Scientist: The surface this nanobody covers is mostly helical, mixing hydrophobic and charged side chains. It belongs to a DUF3263 domain-containing protein from Corynebacterium.

The target is: MPIHYLDLLAFEEKAPRSLGAKEEAIRELGLTPVRYYQMLNVAIDDPTVIAEYPLLTARLRRRRDTR

The starting binder is: EVQLVESGGGVVQPGGSLRLSCAASGFRVEYNAMYWYRQAAGIERELIASIYISGSTSYVDSVKGRFTISRDNSENTMYLQMNSLRAEDTGLYYCAKVGLGPNPDGFGLEPYVAVWGQGTLVTVSS

Computed backbone of the complex, before any changes:
């Protein structure tokens, strides 16, 4: 699994708490916020990513699975 | 505006050490992957060291055990500690900010160099 998908989770773990600051940091990565969350949603189901971030991925999957 | 400014290059004897700095502005080094490249005369730029958002690092074989990439988030600066320098390490050293973008098929991510520094010269000679 490419290291840059693991970095997406590293970013999510470190990201600023305010939405505006987080979206600015996302754009610094080279992504739109929409694309960021699309790729994050894919990443949290990846077994290699889950192995490295078991608690964070579980939390993010719970948020995704609620309405 | 995003800028990278390298410093710390110079002339050193074989076996010597240098520490390069890459001062970043316009983005946070903590939230971005960053690389060091070098370029010897007549050769394409070579990726030699990487530091990822997680803090994990990777190196090409020719510098493993001799070079250490690091960052100081409070100073917004990346470093390259170069030990046991050899004549073949002579060249222009660039830092780079790495972005993430869609791969060519439009699905997935791939890294790309978003910003280059201007370079700092390292000369290893007796």
């Amino acid at each position: 699994m490419p290291i840059h998908y693991l970095d997406l989770l590293a970013f999510e773990e470190k990201a600023p708490r305010s939405l505006g600051a987080k979206e600015e940091a996302i754009r610094e990565l080279g992504l739109t916020p929409v694309r960021y969350y699309q790729m994050l949603n894919v990443a949290i189901d990846d077994p290699t990513v889950i192995a490295e971030y078991p608690l964070l991925t579980a939390r993010l999957r719970r948020r995704r699975d609620t309405r | 505006e995003v800028q990278l400014v390298e410093s710390g290059g110079g002339v050193v004897q074989p076996g010597g050490s240098l520490r390069l700095s890459c001062a970043a502005s316009g983005f946070r080094v903590e939230y971005n992957a960053m690389y060091w490249y070098r370029q010897a005369a007549g050769i394409e730029r070579e990726l030699i060291a990487s530091i990822y958002i997680s803090g994990s690092t990777s190196y090409v074989d020719s510098v493993k055990g001799r070079f250490t990439i690091s960052r100081d988030n409070s100073e917004n600066t990346m470093y390259l500690q170069m030990n046991s320098l050899r004549a073949e390490d002579t060249g222009l050293y660039y830092c780079a900010k790495v972005g993430l973008g869609p791969n060519p098929d439009g699905f997935g991510l791939e890294p790309y160099v978003a910003v280059w520094g201007q370079g700092t010269l390292v000369t290893v000679s007796s």

Colleague: Every structure and binding effect here is inferred by computation, not observed. Numbering is sequential along each chain, and mutations are always in the binder.

Scientist: What about p.Glu30Asp, p.Ala33Leu and p.Gly55Asp? In CDR1, Glu30 grazes target Lys14 and Ala33 grazes target Asp7; CDR2's Gly55 has no lasting contact.

Colleague: The trio is predicted to be harmless but no advance, so the start remains the running best. Asp30 makes a backbone hydrogen bond and Asp55 a salt bridge with target Lys14, while Leu33 rests against target Asp7. Binder Tyr52 loses target Ile3, perhaps offsetting those gains.

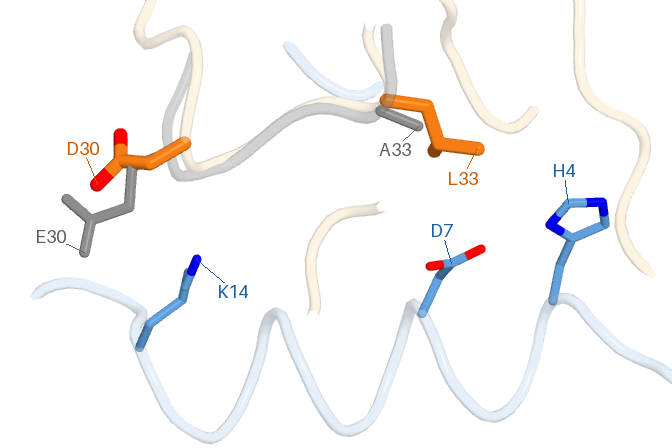
Mutations p.Ala33Leu and p.Glu30Asp near target His4, Asp7 and Lys14, with old side chains gray, new ones orange and target residues blue. Here and below, any dashes link polar atoms that lie close in one sampled model; a bond that most other predictions lack is treated as absent in the text.

Scientist: And p.Leu100Phe? This CDR3 leucine lies against target His4 and bonds backbone to backbone with target Leu29.

Colleague: It is predicted to be neutral and is not kept. Phenylalanine retains both contacts and adds packing against target Leu29 and Leu31, but leucine apparently suffices.

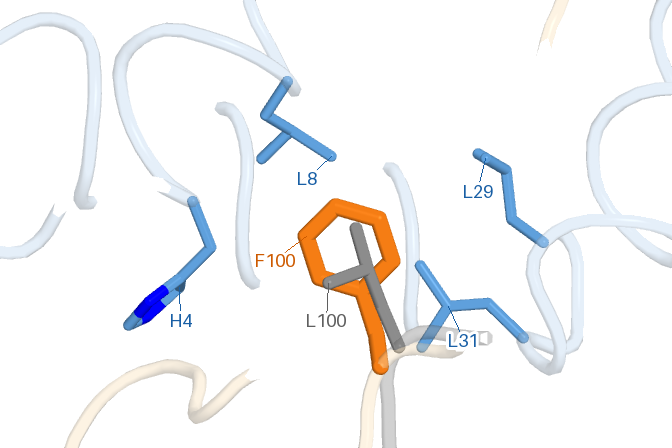
Mutation p.Leu100Phe near target His4, Leu29 and Leu31.

Scientist: Next door, Gly99 just brushes target Leu29. What does p.Gly99Phe do?

Colleague: It is predicted to be very helpful, and this design becomes the running best. Phenylalanine only skims target Glu28, Leu29 and Gly30, so contacts hardly explain it. Replacing flexible glycine may steady CDR3.

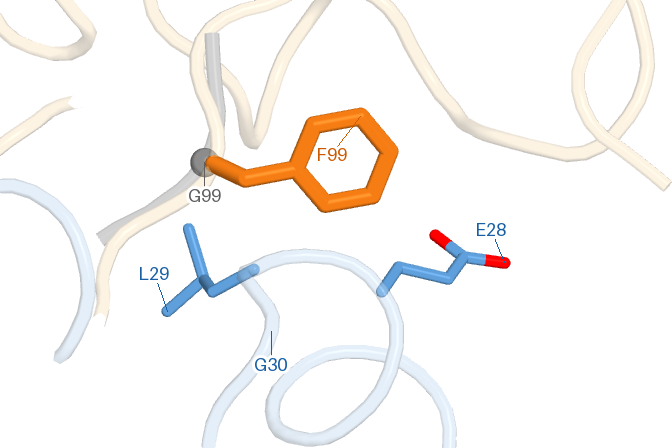
Mutation p.Gly99Phe beside target Glu28, Leu29 and Gly30.

Scientist: How about p.Pro111Leu, where CDR3's proline sits against target His4?

Colleague: That is predicted to be very harmful. Leucine still meets His4, but binder Ser54 loses its backbone hydrogen bond to target Asp7, and binder Leu109 loses target Tyr5. Proline's rigid ring probably shapes the loop.

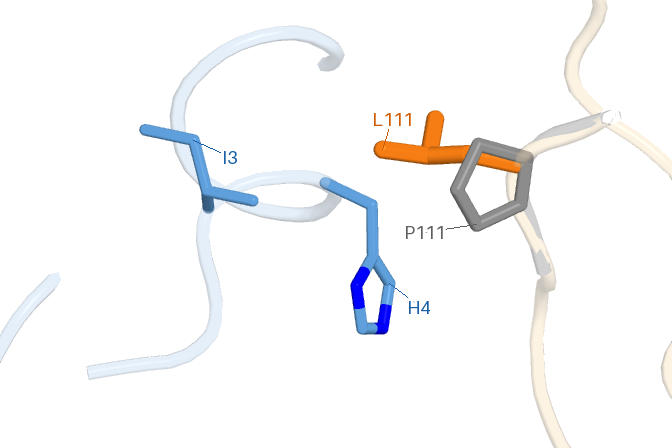
Mutation p.Pro111Leu beside target Ile3 and His4.

Scientist: CDR2's Ile53 covers target Asp7, Ala10 and Phe11, with backbone hydrogen bonds to Asp7 and Lys14. What of p.Ile53Thr?

Colleague: The predicted effect is severely harmful. No reliable placement emerges, so its contacts are unknown. Smaller, polar threonine plausibly suits that hydrophobic patch poorly.

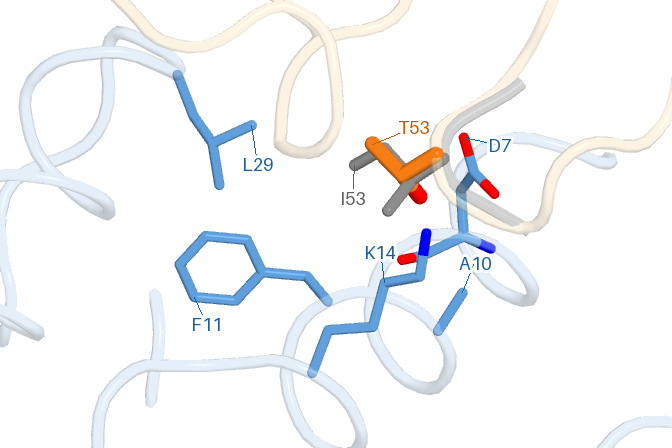
Mutation p.Ile53Thr, overlaid on the earlier design's pose, near target Asp7, Ala10 and Phe11.

Scientist: Its neighbor Tyr52 leans on target Ile3. What happens with p.Tyr52Asn?

Colleague: This is predicted to be very harmful too. Asparagine merely grazes target Asp7, while binder Ser54 and Leu109 lose their bonds to target Asp7 and Tyr5. It seems too short to cover Ile3.

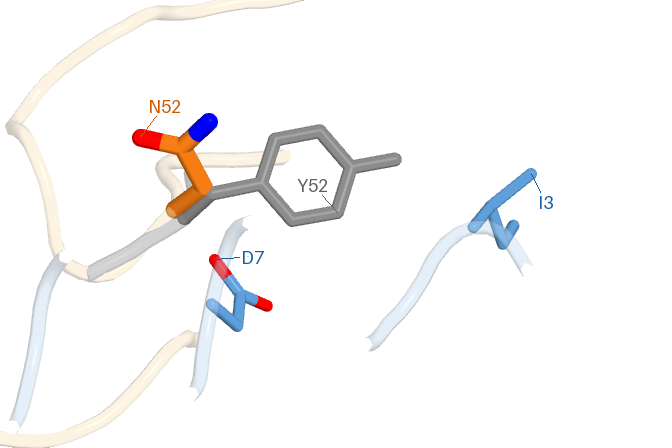
Mutation p.Tyr52Asn near target Ile3 and Asp7.

Scientist: And p.Tyr52Lys, at that same contact?

Colleague: Lysine is also predicted to be strongly harmful. It reaches target Ile3, yet backbone hydrogen bonds to target Asp7 and Arg35 disappear. Reach alone seems insufficient; tyrosine's broad ring may help seat the binder.

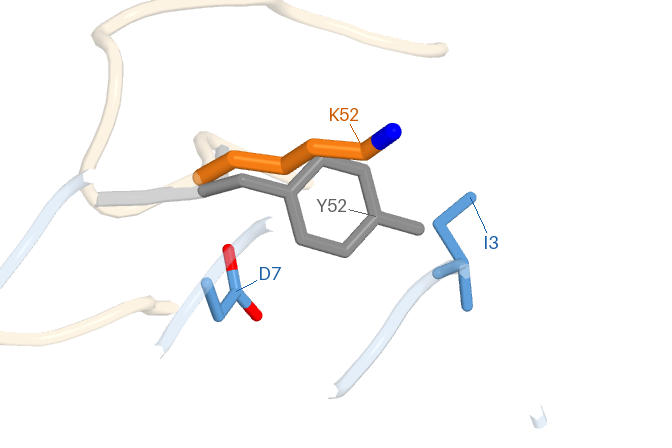
Mutation p.Tyr52Lys near target Ile3 and Asp7.

Scientist: Suppose p.Phe99Gly, p.Leu100Phe and p.Phe107Gly come together? Phe99 skims target Glu28 through Gly30, Leu100 contacts target His4, Leu29 and Leu31, and Phe107 brushes target Arg35 and Met39.

Colleague: The combination is predicted to be very harmful. Phe100 adds packing against target Leu29, but Gly99 scarcely reaches it, Gly107 has no stable partner, and bonds to target Arg35 and Tyr5 vanish. Two extra glycines may loosen CDR3.

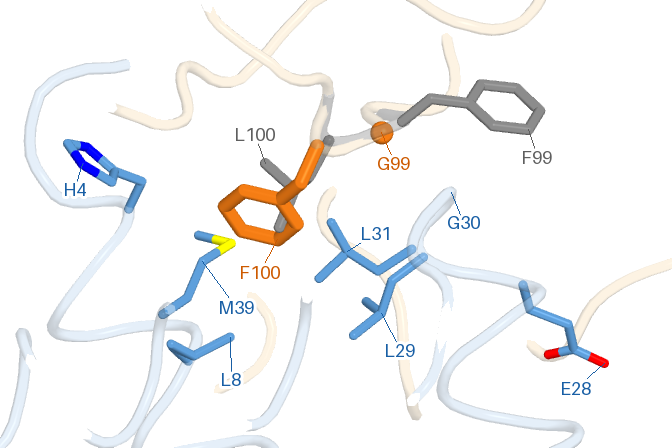
Mutations p.Leu100Phe and p.Phe99Gly near target His4, Leu29 and Leu31.

Scientist: Back at the proline on target His4, what about p.Pro111Asn?

Colleague: It is predicted to be harmful. Asparagine only brushes target Ile3 and His4, and backbone bonds to target Asp7 and Tyr5 go, again suggesting that proline holds the loop's shape.

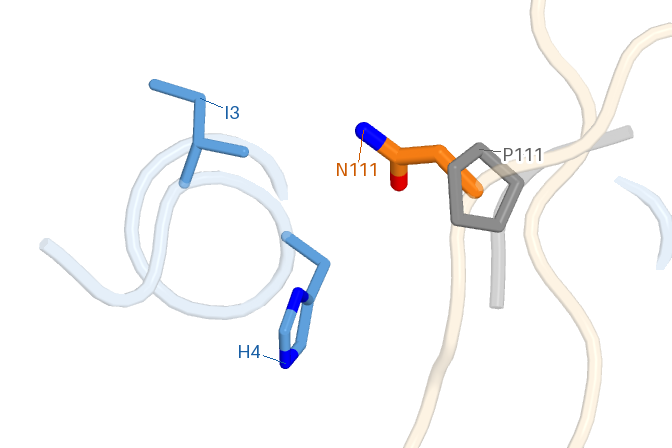
Mutation p.Pro111Asn beside target Ile3 and His4.

Scientist: What of p.Gly26Ile, p.Ala33Arg and p.Phe99Gln? The old residues lightly touch target Glu28, Asp7 and the Glu28 to Gly30 stretch, respectively.

Colleague: Together they are predicted to be helpful, and all three enter the running best. Arg33 forms a salt bridge with target Asp7 and a hydrogen bond with target His4. Gln99 bonds to the backbone of target Glu28 and lies against Leu29 and Gly30, while binder Ile26 stays peripheral. The polar pairings probably help, though this design cannot apportion credit.

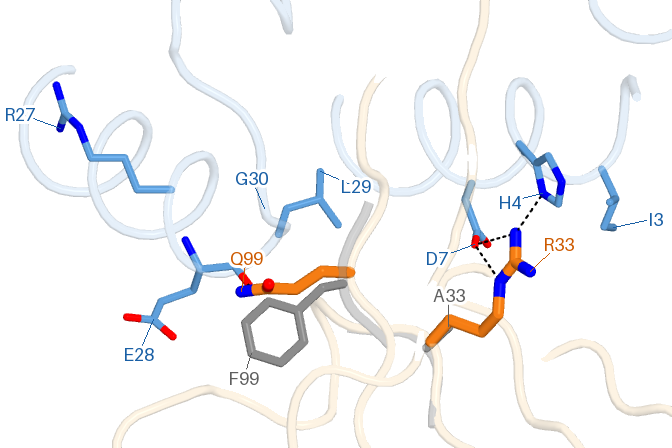
Mutations p.Phe99Gln and p.Ala33Arg near target His4, Asp7, Glu28 and Leu29.

Scientist: Then p.Arg33His, p.Phe107Arg and p.Gly108Leu? Arg33 holds target His4 and Asp7; the other two skim target Tyr5, Arg35 and Met39.

Colleague: That set is predicted to be very harmful. His33 hydrogen-bonds to target Asp7 without the salt bridge, Leu108 meets target Tyr5, and binder Gln99 loses its bond to target Glu28. Mostly uncharged histidine may be a poorer partner for aspartate, but any of the three could contribute.

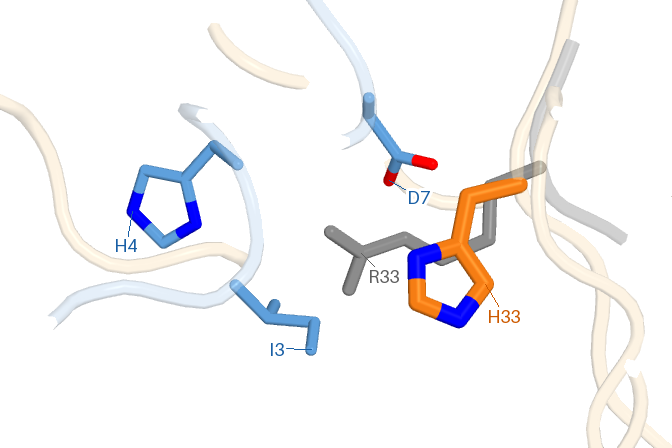
Mutation p.Arg33His near target Ile3, His4 and Asp7.

Scientist: How do p.Tyr31Trp and p.Leu109Val fare? Tyr31 covers target Phe11, Lys14, Pro16 and Ala25; Leu109 nestles among target His4, Tyr5, Leu8, Leu31 and Met39.

Colleague: The pair is predicted to be severely harmful. Tryptophan loses target Lys14, and valine keeps just a glancing contact with target His4. Shorter valine likely underfills that largely hydrophobic patch, though its effect is not isolated.

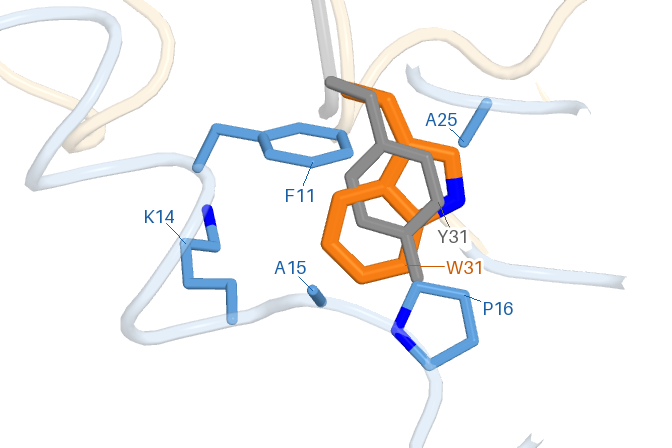
Mutation p.Tyr31Trp near target Phe11, Lys14, Pro16 and Ala25.

Scientist: What if p.Tyr52His replaces the ring on target Ile3?

Colleague: Histidine is predicted to be very harmful. It trades Ile3 for target Leu6 and Asp7, hydrogen-bonding to the latter, while binder Arg33, Ile53 and Gln99 each lose a hydrogen bond. The smaller polar ring may shift how the binder sits.

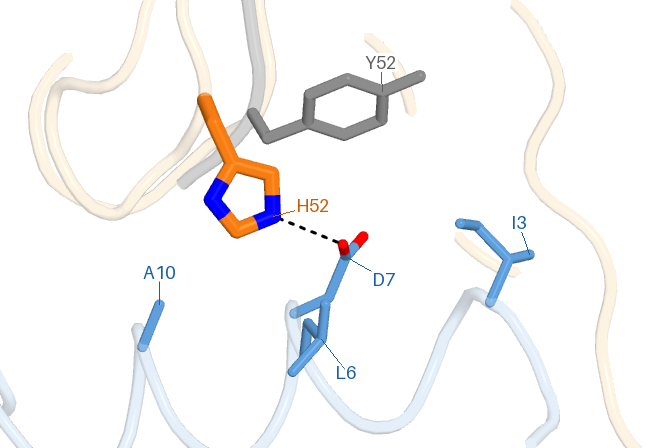
Mutation p.Tyr52His near target Ile3, Leu6 and Asp7.

Scientist: And p.Glu30Arg, where glutamate grazes target Lys14?

Colleague: The reversal is predicted to be harmless, leaving the running best unchanged. Arginine also just grazes Lys14, so charge here seems unimportant. Binder Arg28 gains a salt bridge to target Glu28 as binder Gln99 loses its bond there.

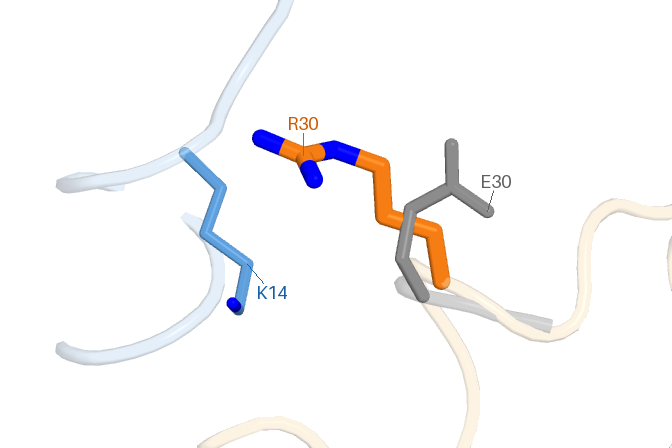
Mutation p.Glu30Arg beside target Lys14.

Scientist: What about p.Arg33Asn with p.Pro102Asp? Arg33 links target His4 and Asp7, and Pro102 rests against target Arg35.

Colleague: They are predicted to be very harmful. The complex is too uncertain to read contacts from. Losing arginine's charge, proline's rigidity or both could be responsible.

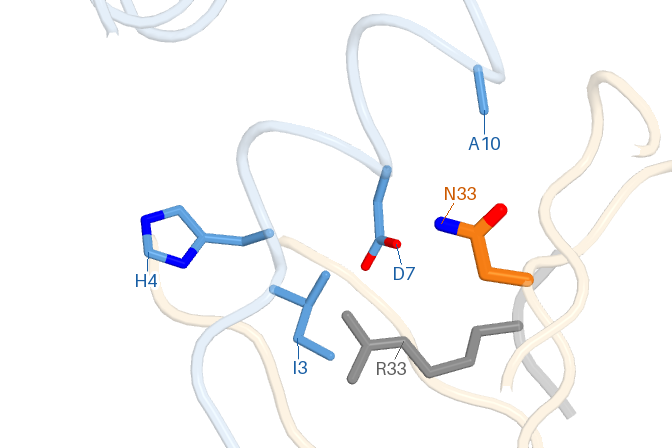
Mutation p.Arg33Asn near target His4 and Asp7.

Scientist: And p.Asn103Leu with p.Phe107Lys? Asn103 has no consistent partner; Phe107 skims target Tyr5, Arg35, Met39 and Val42.

Colleague: These are predicted to be helpful, and both join the running best. Lys107 makes a backbone hydrogen bond with target Tyr5, while Leu103 remains unengaged. Binder Leu100 regains target His4, and binder Gly106 loses its bond to target Arg35. CDR3 may settle better, through either mutation or both.

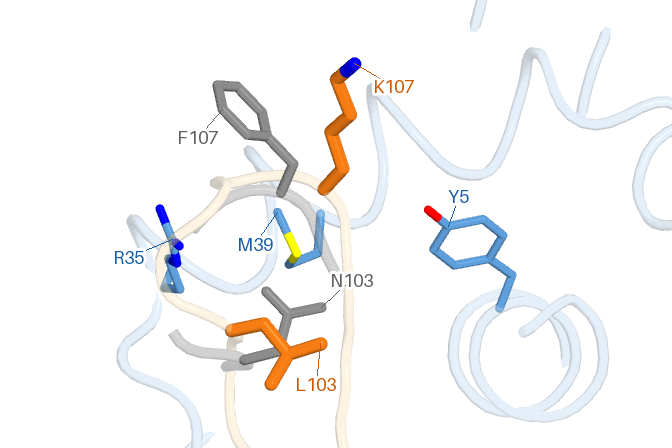
Mutations p.Phe107Lys and p.Asn103Leu with target Tyr5, Arg35 and Met39.

Scientist: What does p.Arg33Ala do alone, at the contact with target His4 and Asp7?

Colleague: It is predicted to be strongly harmful. Alanine hardly reaches target Asp7, both polar links go, and binder Leu100 leaves target His4. This isolates arginine's contribution, which likely rests on its length and charge.

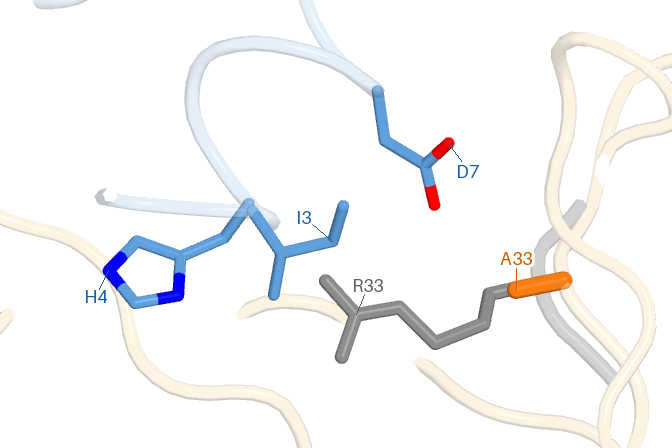
Mutation p.Arg33Ala near target Ile3, His4 and Asp7.

Scientist: Which design ranks highest overall?

Colleague: The one carrying p.Gly26Ile, p.Ala33Arg, p.Gly99Gln, p.Asn103Leu and p.Phe107Lys relative to the start. It is predicted to be far better, with a confidently modelled interface.

Its sequence is: EVQLVESGGGVVQPGGSLRLSCAASIFRVEYNRMYWYRQAAGIERELIASIYISGSTSYVDSVKGRFTISRDNSENTMYLQMNSLRAEDTGLYYCAKVQLGPLPDGKGLEPYVAVWGQGTLVTVSS

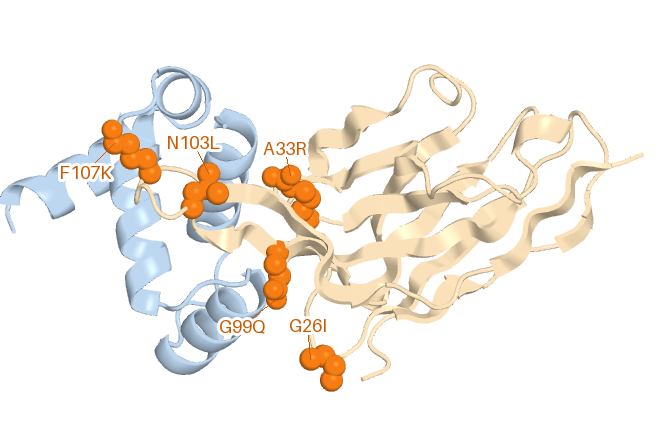
The whole final complex, with the target pale blue, the binder pale orange and side chains differing from the start as orange spheres.

Scientist: So what does this target want from a binder?

Colleague: The predictions favor a long, positive arginine at binder position 33, facing target Asp7 and His4. Around it they favor tyrosine at 52 on target Ile3, hydrophobic isoleucine at 53 on target Ala10 and Phe11, and rigid proline at 111. Position 99 does well with phenylalanine or glutamine, and 100 accepts leucine or phenylalanine. With less certainty, because the evidence comes from paired mutations, they favor binder Tyr31 over target Phe11, Pro102 by target Arg35, Lys107 by target Tyr5, and Leu109 against target Leu8 and Met39.

They argue against glycine at 99, short or uncharged replacements for Arg33, and swapping out Tyr52, Ile53 or Pro111. An added contact seems worth little when it unsettles those already in place.